Substitutions in an antibody Fv against a rhodanese-like protein

The target was a rhodanese-like domain-containing protein from Ruminococcus: MSELEMISAKMLDAYRKRNDTLLIDLRSAEEYFRYHIPGARHIDYEDTEALFGLPKNKEIILYCERGASSMARAKEMAKSGYNVKSMIGGIHAYRADASH

The starting Fv, numbered sequentially along its heavy (H:) and light (L:) chains, was: VH: DVQLQESGPSLVKPSQTLSLTCSVTGDSILNGQWSWIRKFPGNRLEYMGYVYPDGGNIYNPSLKSRISITRDTSKNQYYLDLNSVTTEDTATYYCANQASEYWGQGTLVTVSA VL: DIVLTQSPATLSVTPGNSVSLSCRASQSVGRYLHWYQQKSHESPRLLIKYSRTRVSGIPSRFRGRGRGTRFRLSINSVETEDFGMYFCQQISVDPNTFGGGTKLEIK

All structures here were computed, so every effect on binding is a prediction rather than a measurement.

The first mutant carried H:Pro53→Tyr in CDR-H2, where the proline rested against target Tyr35. The predicted effect was negative. No reliable pose emerged, so the reason is uncertain, but the site may need proline's compact ring or the loop shape it imposes.

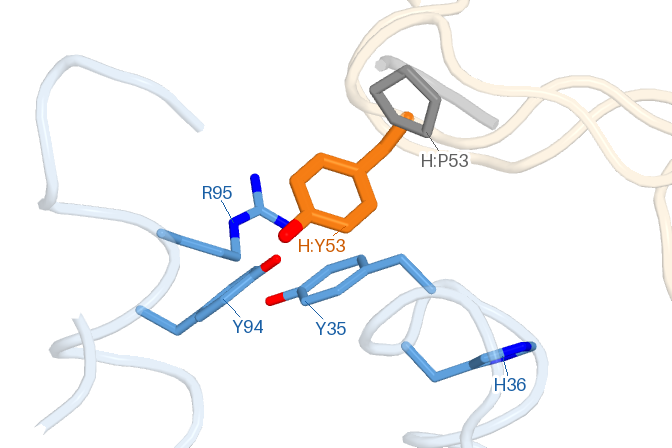
H:Pro53→Tyr near target Tyr35, His36, Tyr94 and Arg95, with the old side chain gray, the new one orange and target residues blue. In every panel, a dashed line is a polar contact in that particular model; a bond that most other predictions lack is treated as absent in the text.

L:Tyr32→Glu, in CDR-L1, replaced a ring that lay against target Phe33 and His42 and hydrogen-bonded to the histidine. The result was a large predicted loss, and the mutant could not be placed with confidence. A short, charged glutamate probably could not cover those two rings as tyrosine had.

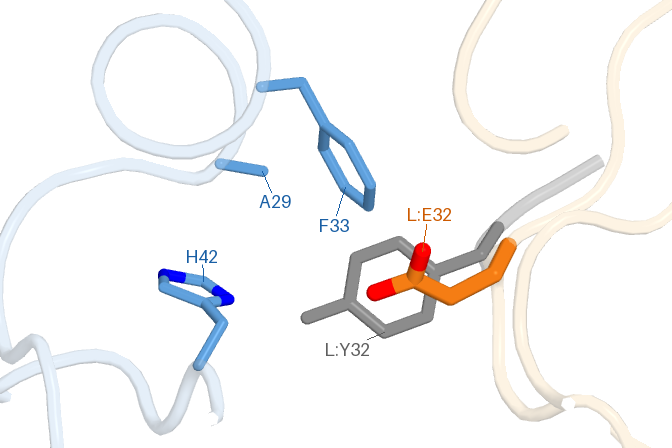
L:Tyr32→Glu laid onto the earlier design's pose, beside target Ala29, Phe33 and His42.

In CDR-H1, H:Asn31→Ser changed a residue that hydrogen-bonded to target Arg95. This mutant was expected to be a weaker binder than the starting design. Its pose was uncertain, though serine may have been too short to keep the bond.

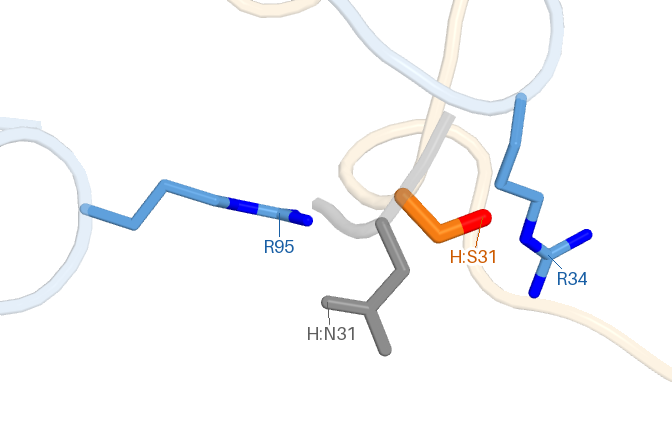
H:Asn31→Ser with target Arg34 and Arg95.

L:Arg31→Tyr altered a CDR-L1 residue that had no consistent contact with the target. It brought a large predicted gain, and the mutant became the incumbent, the best design so far and the basis for further substitutions. The tyrosine lay against target Ala29 and Asp44 and hydrogen-bonded to Asp44. A rigid ring with a polar tip apparently suited this partly nonpolar, partly acidic patch better than a flexible arginine.

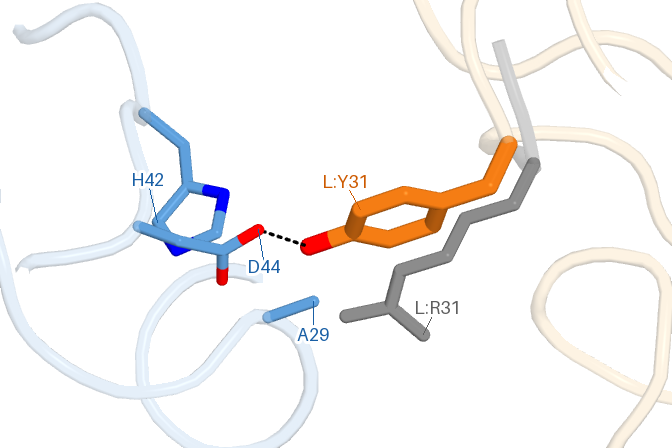
L:Arg31→Tyr with target Ala29, His42 and Asp44.

Next came L:Ile91→Leu + L:Val93→Pro in CDR-L3. The isoleucine touched target Phe33, while the valine had no stable target partner. The predicted effect was positive, and both substitutions joined the incumbent. Leucine still met Phe33 and proline made no lasting contact, so the contacts did not explain the gain. A better-fitting leucine or a stiffer loop was possible, but neither substitution was tested alone.

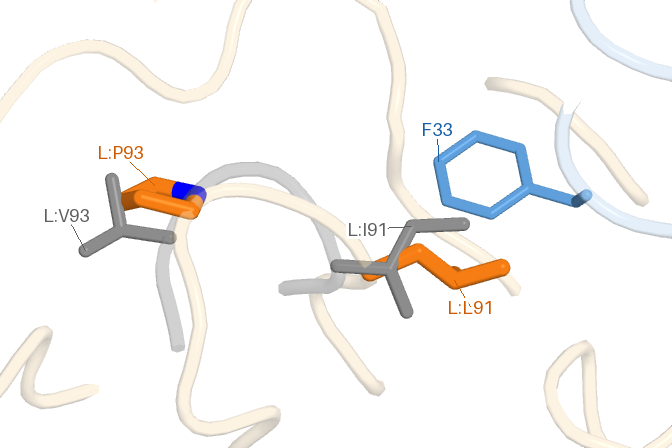
L:Ile91→Leu + L:Val93→Pro with target Phe33.

H:Asn31→Tyr + L:Lys49→Asn replaced the hydrogen-bond partner of target Arg95 and a framework lysine that formed a salt bridge with target Glu30. The pair gave a predicted loss. The tyrosine only grazed target Arg34, Tyr35 and Arg95, and the new asparagine found no partner. Giving up both polar links probably outweighed a new salt bridge between H:Glu101 and target Arg34.

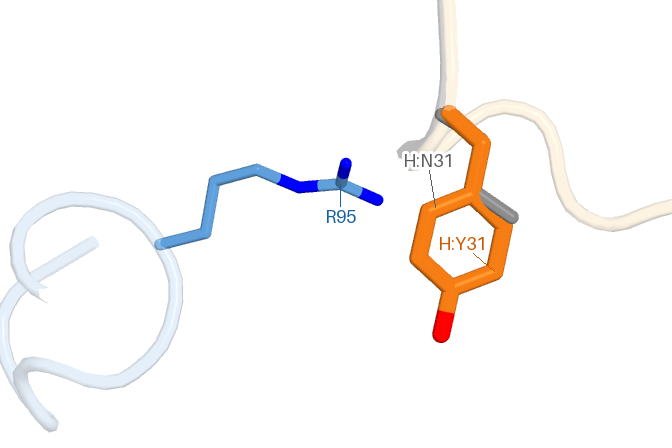
H:Asn31→Tyr with target Arg95.

In H:Gly32→Asp + L:Tyr31→Gly, the original CDR-H1 glycine brushed target Arg34 and Tyr35, and the tyrosine engaged target Ala29 and Asp44. The mutant was expected to be a much weaker binder. The aspartate settled against Arg34, but L:Gly31 held nothing. H:Gln33 lost its hydrogen bond to the target His36 backbone, and H:Asp54 its salt bridge to target Arg16. New hydrogen bonds to target Arg95 and His42 apparently could not compensate, although the blame could not be divided between the substitutions.

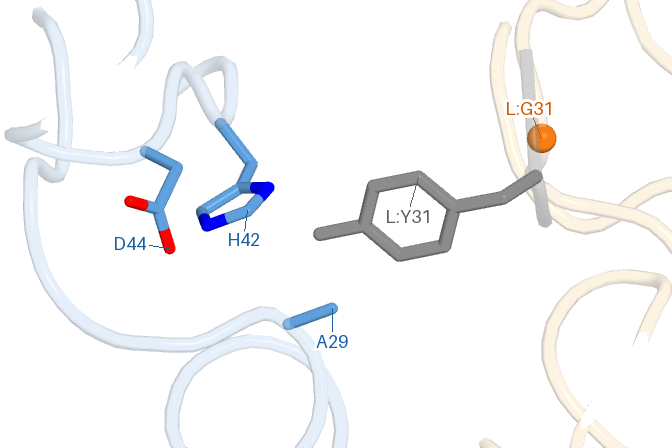
L:Tyr31→Gly with target Ala29, His42 and Asp44.

L:Tyr31→Phe + L:Tyr50→Arg removed the hydroxyl that bonded to target Asp44, along with a CDR-L2 ring spanning target Ala29, Glu30 and Phe33. The predicted effect was strongly negative. Arginine kept contact with Ala29 and Phe33 and formed a salt bridge with Glu30, whereas phenylalanine had no stable hold on the target. This suggested that the hydroxyl anchored the L:Tyr31 ring, though the arginine may have had its own cost.

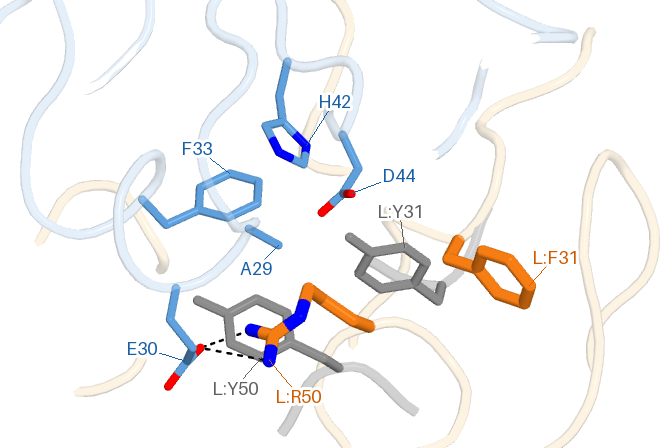
L:Tyr31→Phe + L:Tyr50→Arg with target Ala29, Glu30, Phe33 and Asp44.

H:Gln98→Gly + L:Tyr31→Ser trimmed a CDR-H3 glutamine that lightly touched target Phe33 and His36, and the tyrosine on target Ala29 and Asp44. A large predicted loss followed. Glycine still skimmed Phe33, and the heavy chain gained backbone hydrogen bonds to target Phe33 and Arg34 and a salt bridge to Arg34, but serine made no lasting contact. A hydroxyl without the ring's reach was probably insufficient, and glycine may also have loosened CDR-H3.

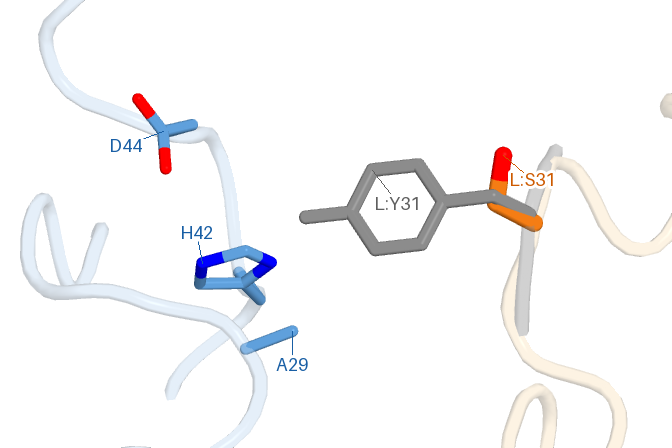
L:Tyr31→Ser with target Ala29, His42 and Asp44.

On its own, L:Tyr31→Arg returned the partner of target Ala29 and Asp44 to the starting residue. This mutant was expected to be a weaker binder than the incumbent. Arginine again failed to settle on the target, although H:Tyr52 and L:Tyr32 gained hydrogen bonds to the backbone of target Gly39 and His42, respectively. An opposite charge near Asp44 seemed a poor replacement for tyrosine's fit.

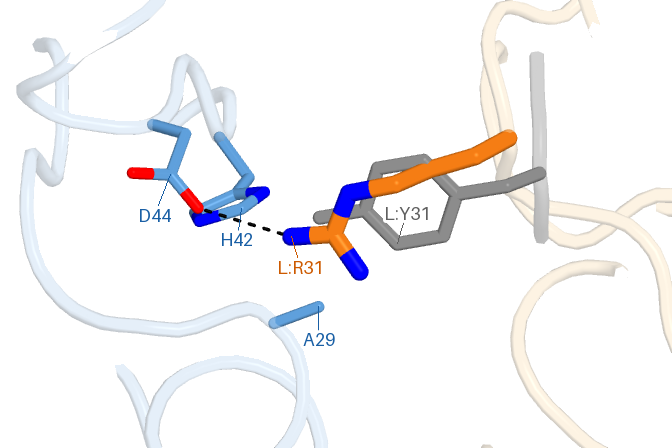
L:Tyr31→Arg with target Ala29, His42 and Asp44.

H:Gln98→Trp put a large ring where glutamine had only brushed target Phe33 and His36. The predicted effect was negative. Tryptophan pressed against target Phe33 and Arg34, and the CDR-H1 backbone gained hydrogen bonds to target Arg34 and Arg95. However, H:Gln33 and H:Tyr52 lost their hydrogen bonds to His36, and H:Tyr52 no longer lay against it. The added bulk probably shifted the heavy chain away from more valuable contacts.

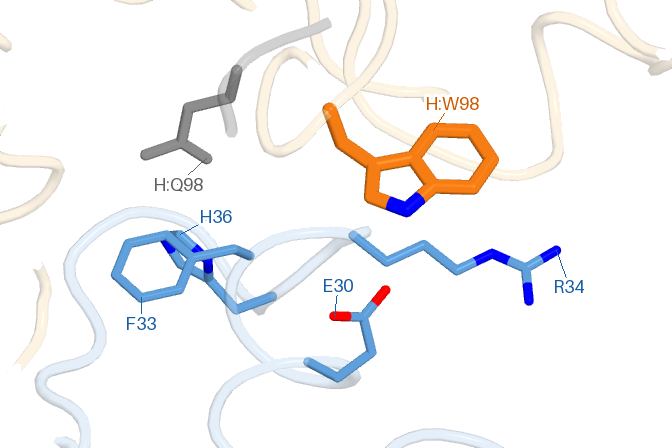
H:Gln98→Trp with target Glu30, Phe33, Arg34 and His36.

One position along, H:Ala99→Met lengthened a side chain in glancing contact with target Phe33. It produced a large predicted loss. There was no dependable pose to inspect, but methionine may have overcrowded the space around Phe33.

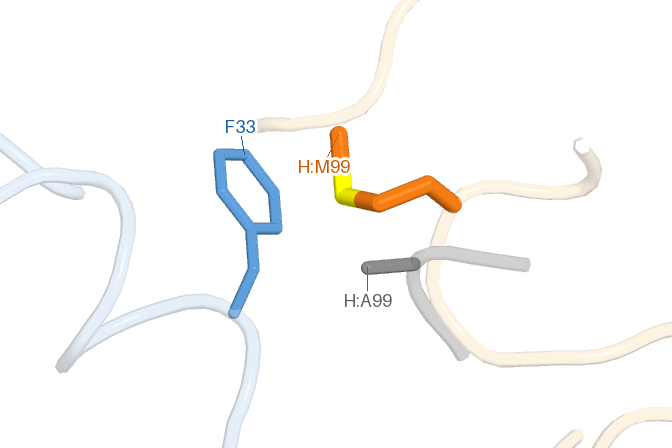
H:Ala99→Met with target Phe33.

H:Asp54→Met removed the CDR-H2 charge that paired with target Arg16. Predicted binding was essentially unchanged, and the incumbent stayed. Methionine leaned on target His100, while H:Gln33 and L:Tyr32 gained hydrogen bonds to the backbone of target Arg34 and His42, respectively. Either these contacts offset the missing salt bridge, or the bridge had contributed little.

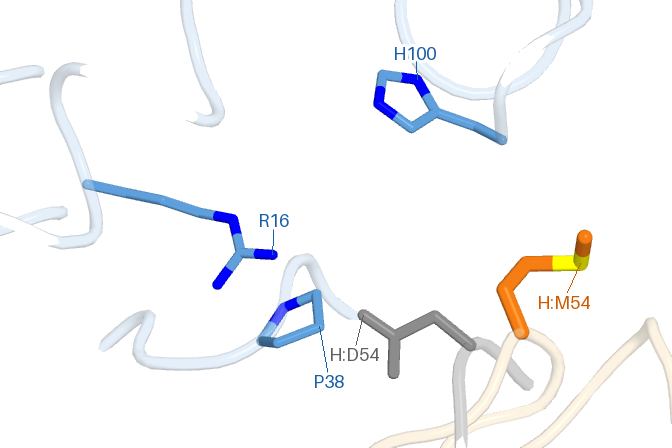
H:Asp54→Met with target Arg16, Pro38 and His100.

In the same loop, H:Gly56→Glu added a side chain where there had been no consistent target contact. This was a predicted gain, and the mutant became the incumbent. Glutamate lay against target Pro38 and formed a salt bridge with target Arg16, alongside that of H:Asp54. Its length probably let it cover the proline while bringing a negative charge to the arginine.

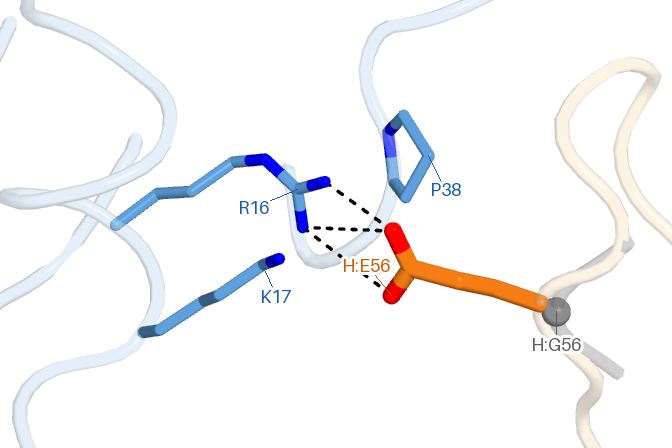
H:Gly56→Glu with target Arg16, Lys17 and Pro38.

L:Lys49→His + L:Tyr50→Met changed the lysine paired with target Glu30 and the ring lying across target Ala29, Glu30 and Phe33. The mutant was expected to be a weaker binder. Histidine touched Glu30 and hydrogen-bonded to it in place of the salt bridge, and methionine retained only Ala29 and Phe33. L:Tyr31, though unchanged, lost its hold on target Ala29 and Asp44, so part of the cost may have been indirect.

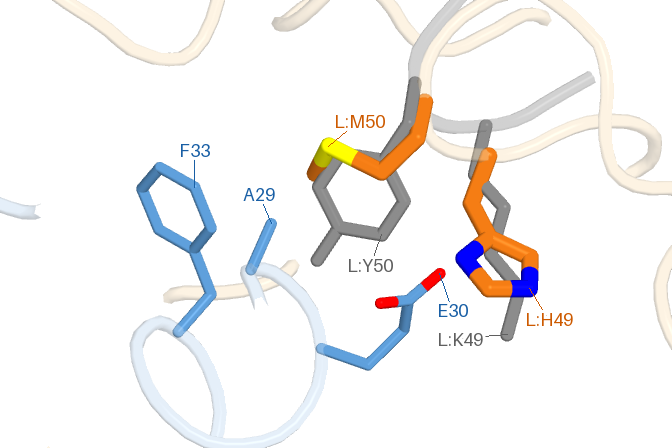
L:Lys49→His + L:Tyr50→Met with target Ala29, Glu30 and Phe33.

The best design overall carried H:Gly56→Glu + L:Arg31→Tyr + L:Ile91→Leu + L:Val93→Pro and was expected to be a much stronger binder than the starting Fv. Its interface was modelled with confidence, although H:Glu101 sat close to the like charge of target Glu30.

Its sequence was: VH: DVQLQESGPSLVKPSQTLSLTCSVTGDSILNGQWSWIRKFPGNRLEYMGYVYPDGENIYNPSLKSRISITRDTSKNQYYLDLNSVTTEDTATYYCANQASEYWGQGTLVTVSA VL: DIVLTQSPATLSVTPGNSVSLSCRASQSVGYYLHWYQQKSHESPRLLIKYSRTRVSGIPSRFRGRGRGTRFRLSINSVETEDFGMYFCQQLSPDPNTFGGGTKLEIK

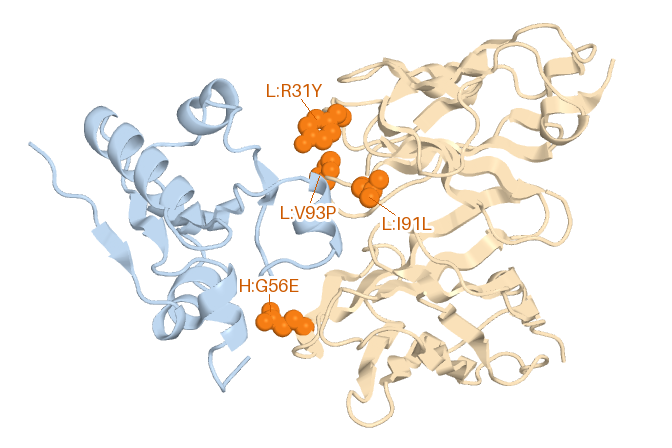
The whole final complex, with the target pale blue, the binder pale orange and side chains that differ from the start as orange spheres.

Against this target, the predictions favored aromatic and nonpolar side chains around target Phe33, supplied by L:Tyr32, L:Tyr50 and L:Leu91, the last introduced together with L:Pro93. They especially favored L:Tyr31, whose ring and hydroxyl met target Ala29 and Asp44. Complementary charges flanked this core: H:Glu56 and the more replaceable H:Asp54 faced target Arg16, and L:Lys49 faced target Glu30. The preferred designs also kept compact H:Pro53 on target Tyr35, with hydrogen bonds from H:Asn31 to target Arg95 and from H:Gln33 and H:Tyr52 to target His36.

The predictions argued against bulky replacements for H:Pro53, H:Gln98 or H:Ala99, an acid in place of L:Tyr32, shortening H:Asn31, and giving up L:Tyr31. New contacts tended to bring a predicted gain when the established ones survived.